# Side-chain requirements of a helical face on an antibiotic biosynthesis monooxygenase

The target was an antibiotic biosynthesis monooxygenase from the FCB group, possibly one domain of a longer protein. The site is chemically mixed. Methionine, leucine, phenylalanine and tryptophan side chains offer a greasy surface, but glutamine, asparagine, aspartate and glutamate lie among them. A binder must therefore cover the nonpolar parts without stranding polar groups, and place positive charge where the acids are. The binder was a minibinder of 68 residues, with three helices facing the target.

Every structure and outcome below was computed, not measured, so whether any of these proteins binds is unknown.

Target sequence: MDQSVYWNLELHIKPEKKDTLQSLIDDMSASTKENEAGTLNYEWQVNEDMTECHIFERYTDSDALMVHLGNFQANFAERFFGILDIKRWQVYGNPNDQVKETLGSMGAQFLGRAGGFSR

Starting binder sequence: DELEENFEEFLESLAEFFRYKMANPDYDEDDPEYRRILRRFRRQSRFLRRLMEDPEYREAYVEYYRDR

Computed backbone of the complex, before any changes:
Amino acid sequence: MDQSVYWNLELHIKPEKKDTLQSLIDDMSASTKENEAGTLNYEWQVNEDMTECHIFERYTDSDALMVHLGNFQANFAERFFGILDIKRWQVYGNPNDQVKETLGSMGAQFLGRAGGFSR
Amino acid sequence: DELEENFEEFLESLAEFFRYKMANPDYDEDDPEYRRILRRFRRQSRFLRRLMEDPEYREAYVEYYRDR
């Protein structure tokens, strides 16, 4: 049974900070790749004028997501919010009750699967 | 017990920090409420950084939240 938890995080880039975004992307991506075997997708996208940023994030399961949250708080959260603002955070997949409580208290919304398939 | 209290504080400080940032995209750095939230957040981030560097404590962190 698929236990993955995933989302496409939608962010606004602070205009005065856009020249610092690439180094944040590089550092967070390298750290996540090195330390989080359970983070399966970590894909940053920006628009041409560097005003909006999306991150597609897919975690093997809720445990993998909790590992990412710990690493994020420990190493990147202040820097992240110094450059980016969250515009929309909607969580998909199969989060456990702990993740629902934790991310919900952080402002995430949850959408349950209504149909469809994935191969 | 003391470790459990620290684990609970980690999530609470992170959630408080997120909620403030999401509600206040144009926050005032001198806002007393923000400064309190930031102090709490920074204290827990420093402790967590040391904890996550040790694989044994990192595993305890994951197990604690898995069982909640």
């Amino acid at each position: 049974m698929d236990q993955s938890v995933y989302w496409n995080l939608e962010l606004h880039i602070k205009p005065e900070k856009k020249d610092t975004l690439q180094s944040l992307i590089d550092d967070m991506s390298a750290s996540t790749k090195e330390n989080e075997a359970g983070t399966l997708n970590y894909e940053w996208q920006v628009n041409e004028d560097m005003t909006e940023c999306h991150i597609f994030e897919r975690y093997t399961d809720s445990d993998a997501l909790m590992v990412h949250l710990g690493n994020f708080q420990a190493n990147f959260a202040e820097r992240f919010f110094g450059i980016l603002d969250i515009k929309r955070w909607q969580v998909y997949g199969n989060p456990n009750d702990q993740v629902k409580e934790t991310l919900g208290s952080m402002g995430a919304q949850f959408l349950g699967r209504a149909g469809g398939f994935s191969r | 017990d003391e470790l459990e209290e620290n684990f609970e504080e980690f999530l609470e400080s992170l959630a408080e920090f997120f909620r403030y940032k999401m509600a206040n995209p144009d926050y005032d750095e001198d806002d007393p409420e923000y400064r309190r939230i930031l102090r709490r957040f920074r204290r827990q981030s420093r402790f967590l950084r040391r904890l996550m560097e040790d694989p044994e404590y990192r595993e305890a962190y994951v197990e604690y939240y898995r069982d909640r």

The starting binder was the first parent. Each mutant was compared with the parent of the moment, and replaced it only if it came out ahead.

## 1. M to L at position 22

Binder residue M22, on helix 1, lay against target residues I86 and G107. The mutation kept a nonpolar side chain but changed its shape.

The mutant came out level with the parent in the prediction, and the parent was retained. L22 still met I86 but no longer G107. Both side chains are greasy and similar in size, which may be why little changed.

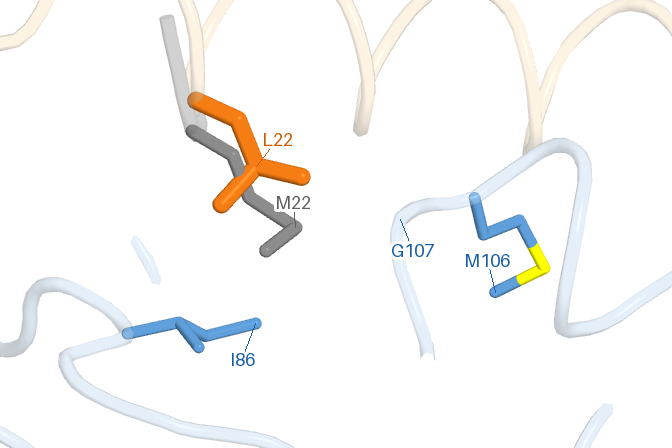
Close-up of M to L at position 22, with the old side chain in gray, the new one in orange and target residues I86, M106 and G107 in blue. The close-ups each come from a single predicted structure, whose polar contacts are dashed; the text goes by what most predictions agree on, which may be fewer bonds.

## 2. K to R at position 21 and L to A at position 48

K21, on helix 1, rested on the target's F81. L48, on helix 2, covered G70, Q73 and A74.

The double mutant came out ahead in the prediction and became the parent. R21 kept F81, added a hydrogen bond to that residue's backbone and formed a salt bridge with D85, despite sitting near the like-charged K14. A48 kept Q73 and A74 but lost G70. The extra polar contacts of arginine may have helped, but the two mutations were not separated.

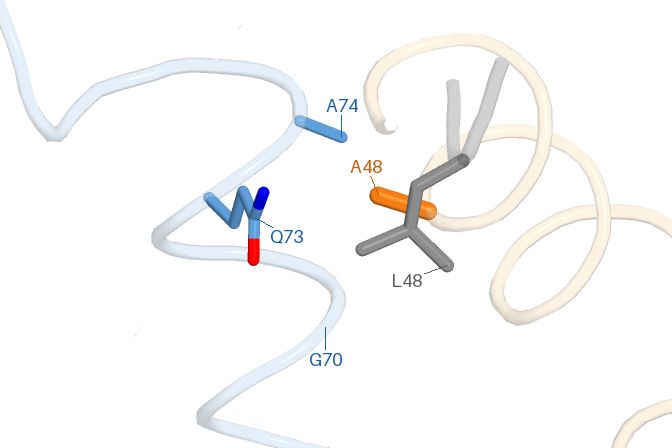
Close-up of L to A at position 48, with target residues G70, Q73 and A74.

## 3. Y to L at position 61

Y61, on helix 3, lay against the target's M66 and hydrogen-bonded to its backbone. Leucine is nonpolar too, but has neither ring nor hydroxyl.

This mutant came out far behind the parent in the prediction and was dropped. L61 had no reliably modelled position, so no new contacts can be read. The loss of the aromatic ring is a plausible cause.

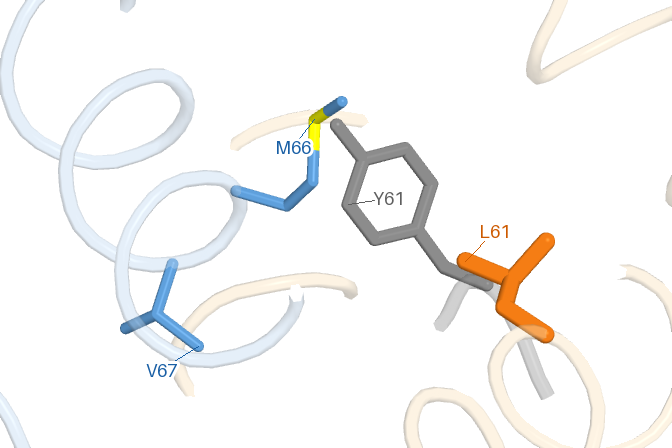
Close-up of Y to L at position 61, with target residues M66 and V67.

## 4. L to T at position 14 and F to Y at position 17

Both residues sit on helix 1. L14 touched the target's L69, Q73 and M106, while F17 touched A77 and F81.

In the prediction the pair came out behind the parent, which stayed in place. T14 kept only M106, and Y17 kept only F81. Elsewhere, R21 lost its salt bridge with D85 and Y61 its hydrogen bond to M66. Threonine is smaller and more polar than leucine, which may suit this greasy spot poorly, but this mutant alone cannot assign the blame.

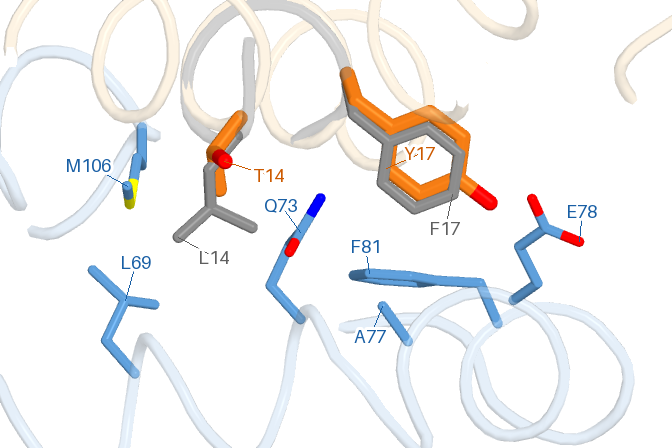
Close-up of L to T at position 14 and F to Y at position 17, with target residues L69, Q73, A77, E78, F81 and M106.

## 5. S to A at position 45

S45, on helix 2, had no steady contact with the target in this parent. The mutation removed its hydroxyl.

The mutant came out ahead in the prediction, and A45 was carried forward. The new side chain rested on Q73. Since the serine hydroxyl had no steady partner on the target, removing it probably cost little there.

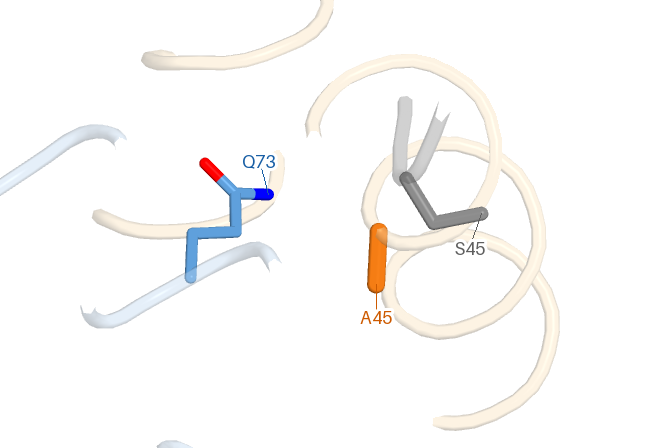
Close-up of S to A at position 45, with target residue Q73.

## 6. R to N at position 42 and R to H at position 68

R42, on helix 2, formed a salt bridge with the target's E78 and lay along it. R68, in the loop at the end of the chain, hydrogen-bonded to Q98.

The double mutant came out far behind in the prediction, and the parent was kept. Neither new side chain was placed with confidence. Asparagine carries no charge and cannot replace the salt bridge to E78, a likely part of the loss, though the share due to position 68 is unknown.

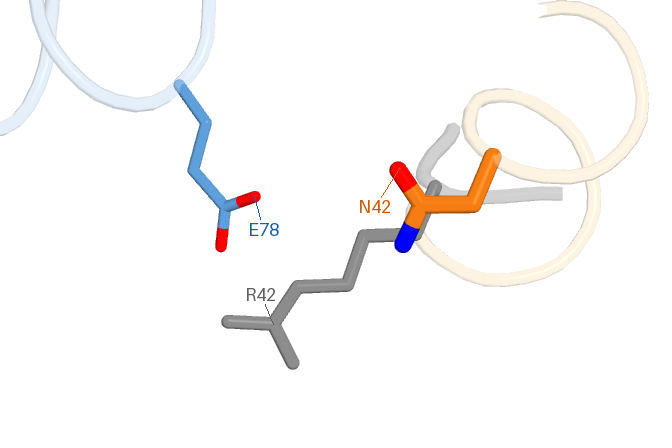
Close-up of R to N at position 42, with target residue E78.

## 7. R to S at position 49 and M to I at position 52

Both residues are on helix 2. R49 only grazed the target's A74 and N75, whereas M52 sat against V67, G70 and N71.

This pair came out behind the parent in the prediction and went no further. S49 grazed A74 alone. I52 kept N71, reached N35, and lost V67 and G70. Serine also gave up arginine's positive charge, but the contacts do not show which change mattered.

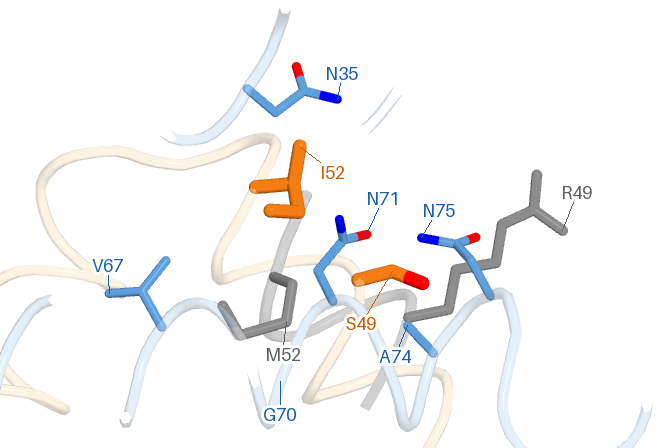
Close-up of R to S at position 49 and M to I at position 52, with target residues N35, V67, G70, N71, A74 and N75.

## 8. F to M at position 10 and A to I at position 15

On helix 1, F10 touched the target's G70 and Q73, and its backbone hydrogen-bonded to Q73. A15, one helix turn further along, touched S105.

The double mutant came out far ahead in the prediction and became the parent. M10 kept the backbone hydrogen bond but not the side-chain contacts. I15 kept S105 and added M106. The larger nonpolar side chain at 15 may have covered more greasy surface, though the gain belongs to the pair.

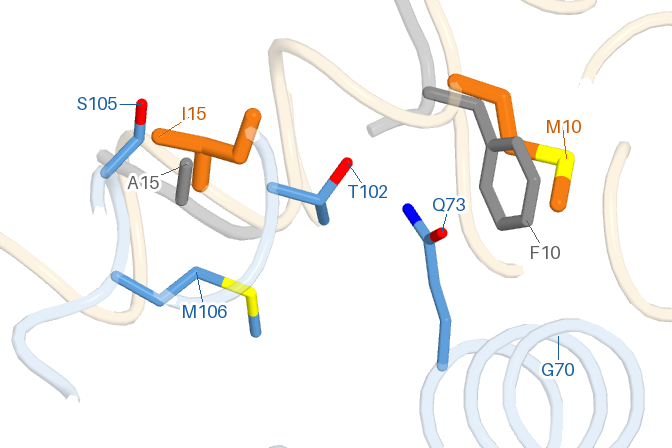
Close-up of F to M at position 10 and A to I at position 15, with target residues G70, Q73, T102, S105 and M106.

## 9. Y to F at position 65

Y65, on helix 3, lay against the target's M66 and Q98. The mutation removed only the hydroxyl.

In the prediction, mutant and parent were about equal, so the parent stayed. F65 met the same two residues. The ring appears to supply the contact, with no clear need for the hydroxyl.

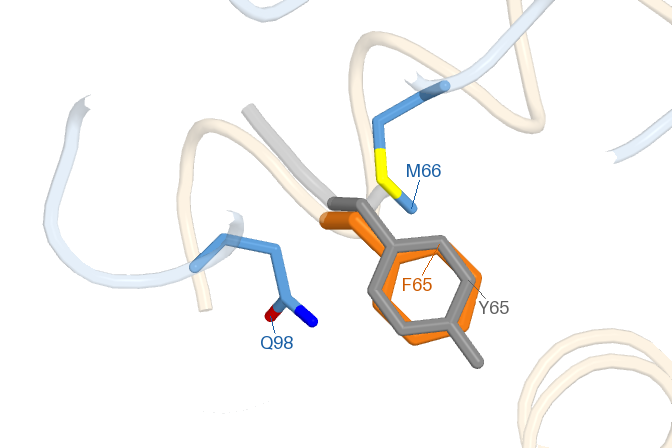
Close-up of Y to F at position 65, with target residues M66 and Q98.

## 10. M to I at position 22

M22 still lay against I86 and G107 of the target. Isoleucine is nonpolar but branched.

The prediction put the mutant level with the parent, which was kept. I22 made only light contact with I86, M106 and G107. As with leucine, its greasy character was preserved, perhaps enough at this position.

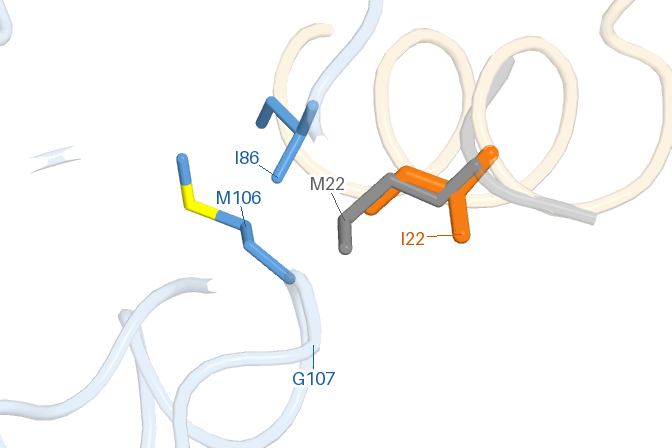
Close-up of M to I at position 22, with target residues I86, M106 and G107.

## 11. F to H at position 41

F41, on helix 2, covered the target's Q73 and A77. Histidine keeps a ring but is more polar.

No clear difference from the parent emerged in the prediction, and F41 remained. H41 made slight contact with Q73, A77 and E78. With polar Q73 and E78 nearby, a polar ring may be tolerable here.

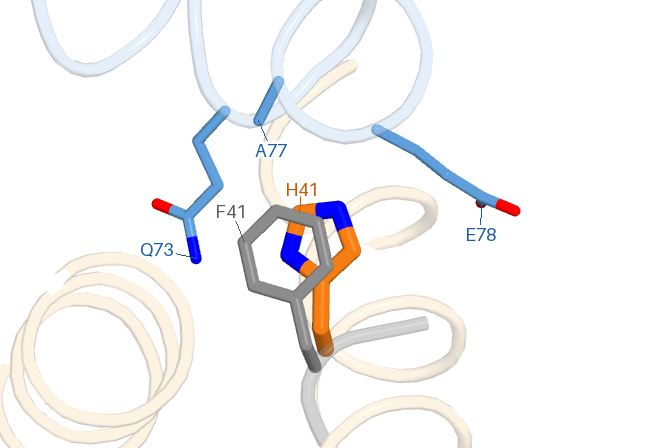
Close-up of F to H at position 41, with target residues Q73, A77 and E78.

## 12. R to K at position 49 and Y to F at position 65

R49 grazed A74 and N75, and Y65 rested on M66 and Q98, all on the target.

The double mutant came out even with the parent in the prediction and was not adopted. K49 hydrogen-bonded to N75, while F65 kept both of the tyrosine's contacts. Lysine preserves the positive charge and phenylalanine the ring, which may explain the small effect.

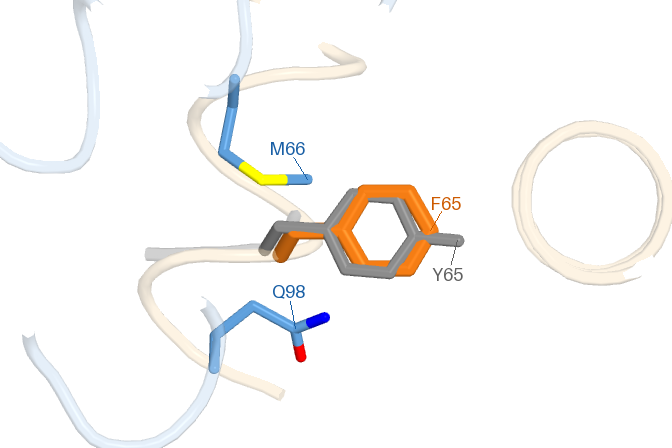
Close-up of Y to F at position 65, with target residues M66 and Q98.

## 13. F to Y at position 17

F17 lay against the target's A77, E78 and F81. This was one of the two mutations in mutant 4, now tried alone in a later parent.

The mutant neither gained nor lost ground in the prediction, and F17 was kept. Y17 held A77 and F81 but not E78. The aromatic ring was preserved, so the added hydroxyl seems tolerable. That shifts suspicion for mutant 4 toward T14, though the parents differed.

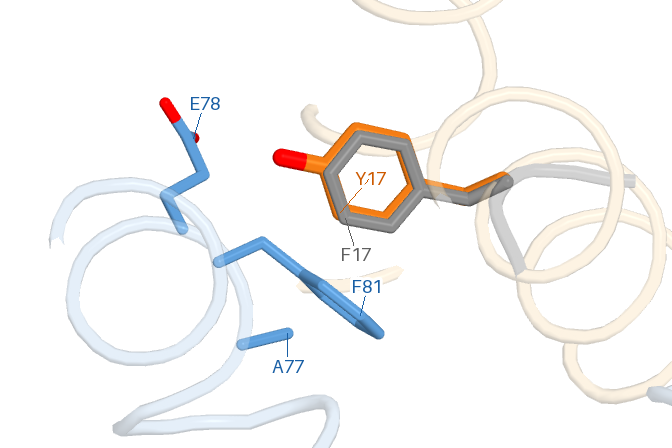
Close-up of F to Y at position 17, with target residues A77, E78 and F81.

## 14. F to H at position 17 and Y to E at position 65

F17 touched A77, E78 and F81, and Y65 touched M66 and Q98, on the target.

The pair came out behind the parent in the prediction and was rejected. H17 kept only F81. E65 still met M66 and Q98, and hydrogen-bonded to T102. Both new side chains are more polar, and E65 has no ring, which may suit these partly greasy surfaces less well. The two effects cannot be separated.

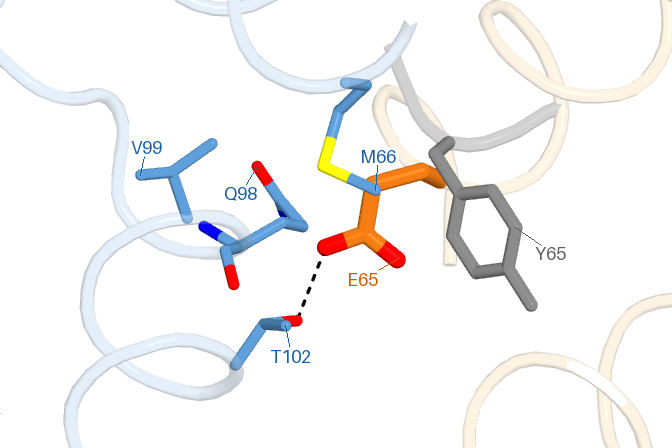
Close-up of Y to E at position 65, with target residues M66, Q98, V99 and T102.

## 15. F to A at position 18

F18, on helix 1, touched five target residues: F72, F81, I86, W89 and M106. Alanine removed the whole ring.

Even so, the mutant came out level with the parent in the prediction, and the parent stayed. A18 retained F81 and M106. L14 gained F72 and M22 gained M106, so neighbouring nonpolar side chains may have made up some of the loss.

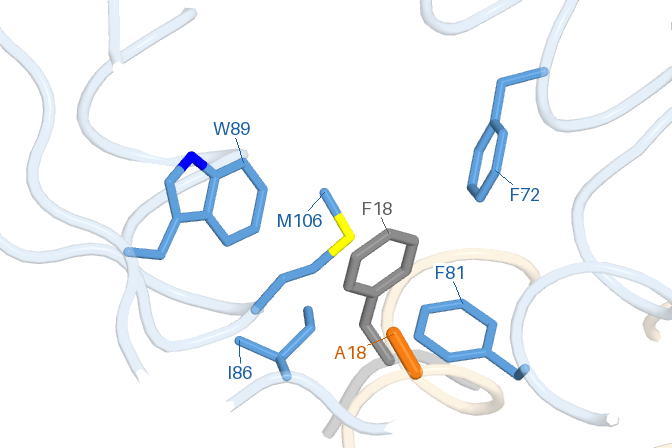
Close-up of F to A at position 18, with target residues F72, F81, I86, W89 and M106.

## 16. F to M at position 18 and D to E at position 26

F18 had the same five target contacts. D26, in a loop, had no steady one.

The prediction showed no real change from the parent, which was kept. M18 met F81, W89 and M106, and E26 still had no steady target contact. Methionine is also nonpolar, and glutamate keeps aspartate's charge, so a small effect is reasonable.

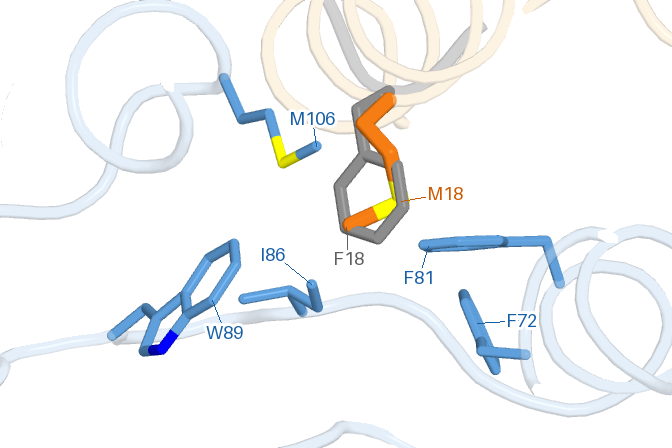
Close-up of F to M at position 18, with target residues F72, F81, I86, W89 and M106.

## 17. F to Y at position 17 and Y to F at position 65

F17 lay on A77, E78 and F81, and Y65 on M66 and Q98, all in the target.

Together the mutations came out on a par with the parent in the prediction, and neither was adopted. Y17 kept A77 and F81, and F65 kept M66 and Q98. Both positions retained an aromatic ring, the likely common thread.

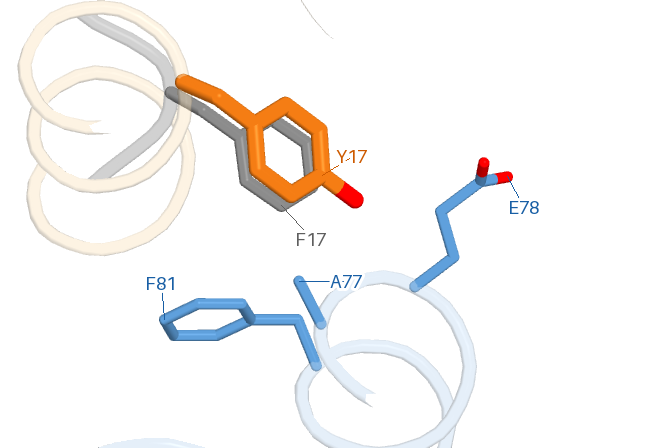
Close-up of F to Y at position 17, with target residues A77, E78 and F81.

## 18. F to M at position 18

F18 again began with F72, F81, I86, W89 and M106 of the target. Here its mutation to methionine stood alone.

The mutant came out about level in the prediction, leaving the parent in place. M18 touched F81, W89 and M106, and M22 gained W89. A flexible nonpolar side chain seems an acceptable substitute for the ring.

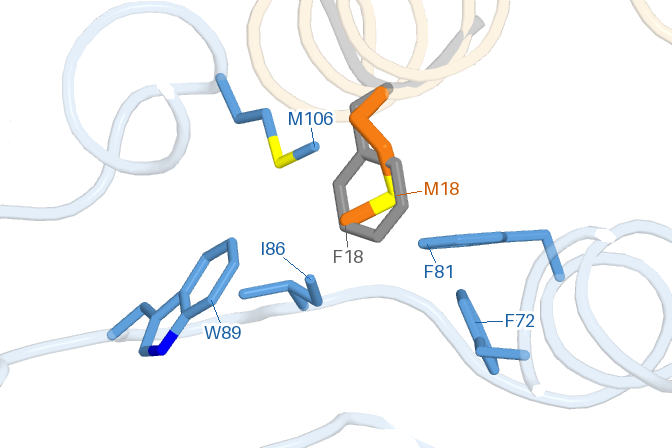
Close-up of F to M at position 18, with target residues F72, F81, I86, W89 and M106.

## 19. F to Q at position 41 and Y to W at position 61

F41 rested on the target's Q73 and A77. Y61 rested on M66 and hydrogen-bonded to its backbone.

The double mutant matched the parent in the prediction and did not replace it. Q41 hydrogen-bonded to Q73, both to its side chain and to its backbone. W61 kept both of the tyrosine's interactions with M66. Tryptophan, unlike leucine, is aromatic and can hydrogen-bond, which may explain why it was tolerated.

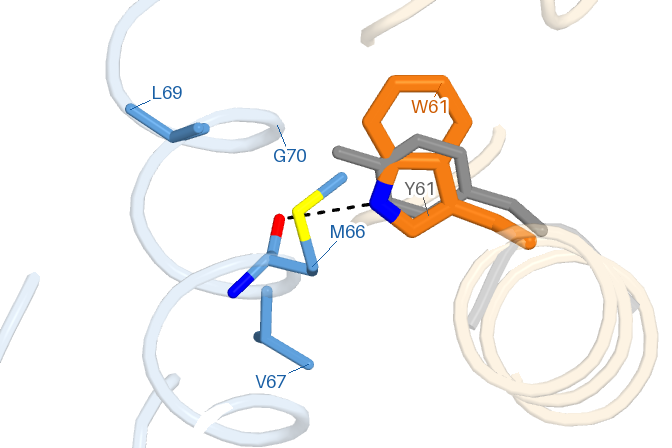
Close-up of Y to W at position 61, with target residues M66, V67, L69 and G70.

## The best design

The best design overall was mutant 8. It carried M10, I15, R21, A45 and A48, and came out far ahead of the starting binder in the prediction.

Final binder sequence: DELEENFEEMLESLIEFFRYRMANPDYDEDDPEYRRILRRFRRQARFARRLMEDPEYREAYVEYYRDR

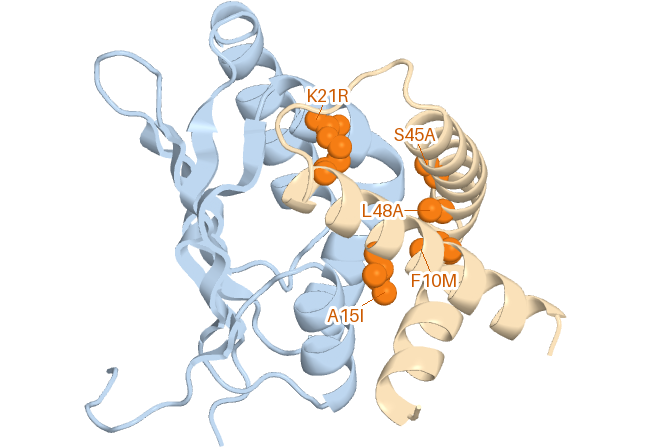
The whole final complex, with the target in pale blue, the binder in pale orange and the side chains that differ from the start as orange spheres.

## What this target wants from a binder

The predictions favor a nonpolar helix 1 against the target's F81, I86, W89 and M106. M10 and I15 arrived together with the largest gain, so their shares are unknown. Leucine looks preferable to threonine at 14, though that rests on comparing two mutants in different parents. Position 17 accepted F or Y, while histidine fell behind in a pair. Positions 18 and 22 were more forgiving: M or A served at 18, and L or I at 22.

On helix 3, an aromatic side chain is favored at 61, where Y and W held level and L fell far behind. At 65, Y and F were equivalent, while E fell behind alongside H17.

Positive charge is favored opposite the target's acids, with R42 facing E78, although its loss was tested only together with that of R68. R21 came in with A48, so that gain is shared. At 49, K paired with F65 was harmless, while S paired with I52 was not, so keeping the charge and M52 is the cautious choice. A45 was the one gain from a single mutation. Position 41 tolerated H, and also Q beside W61.

The predictions advise against removing the ring at 61, and more tentatively against giving up the charge at 42 or placing small polar side chains at 14. A lost contact was not always costly, as A18 showed, so counting contacts alone is a poor guide here.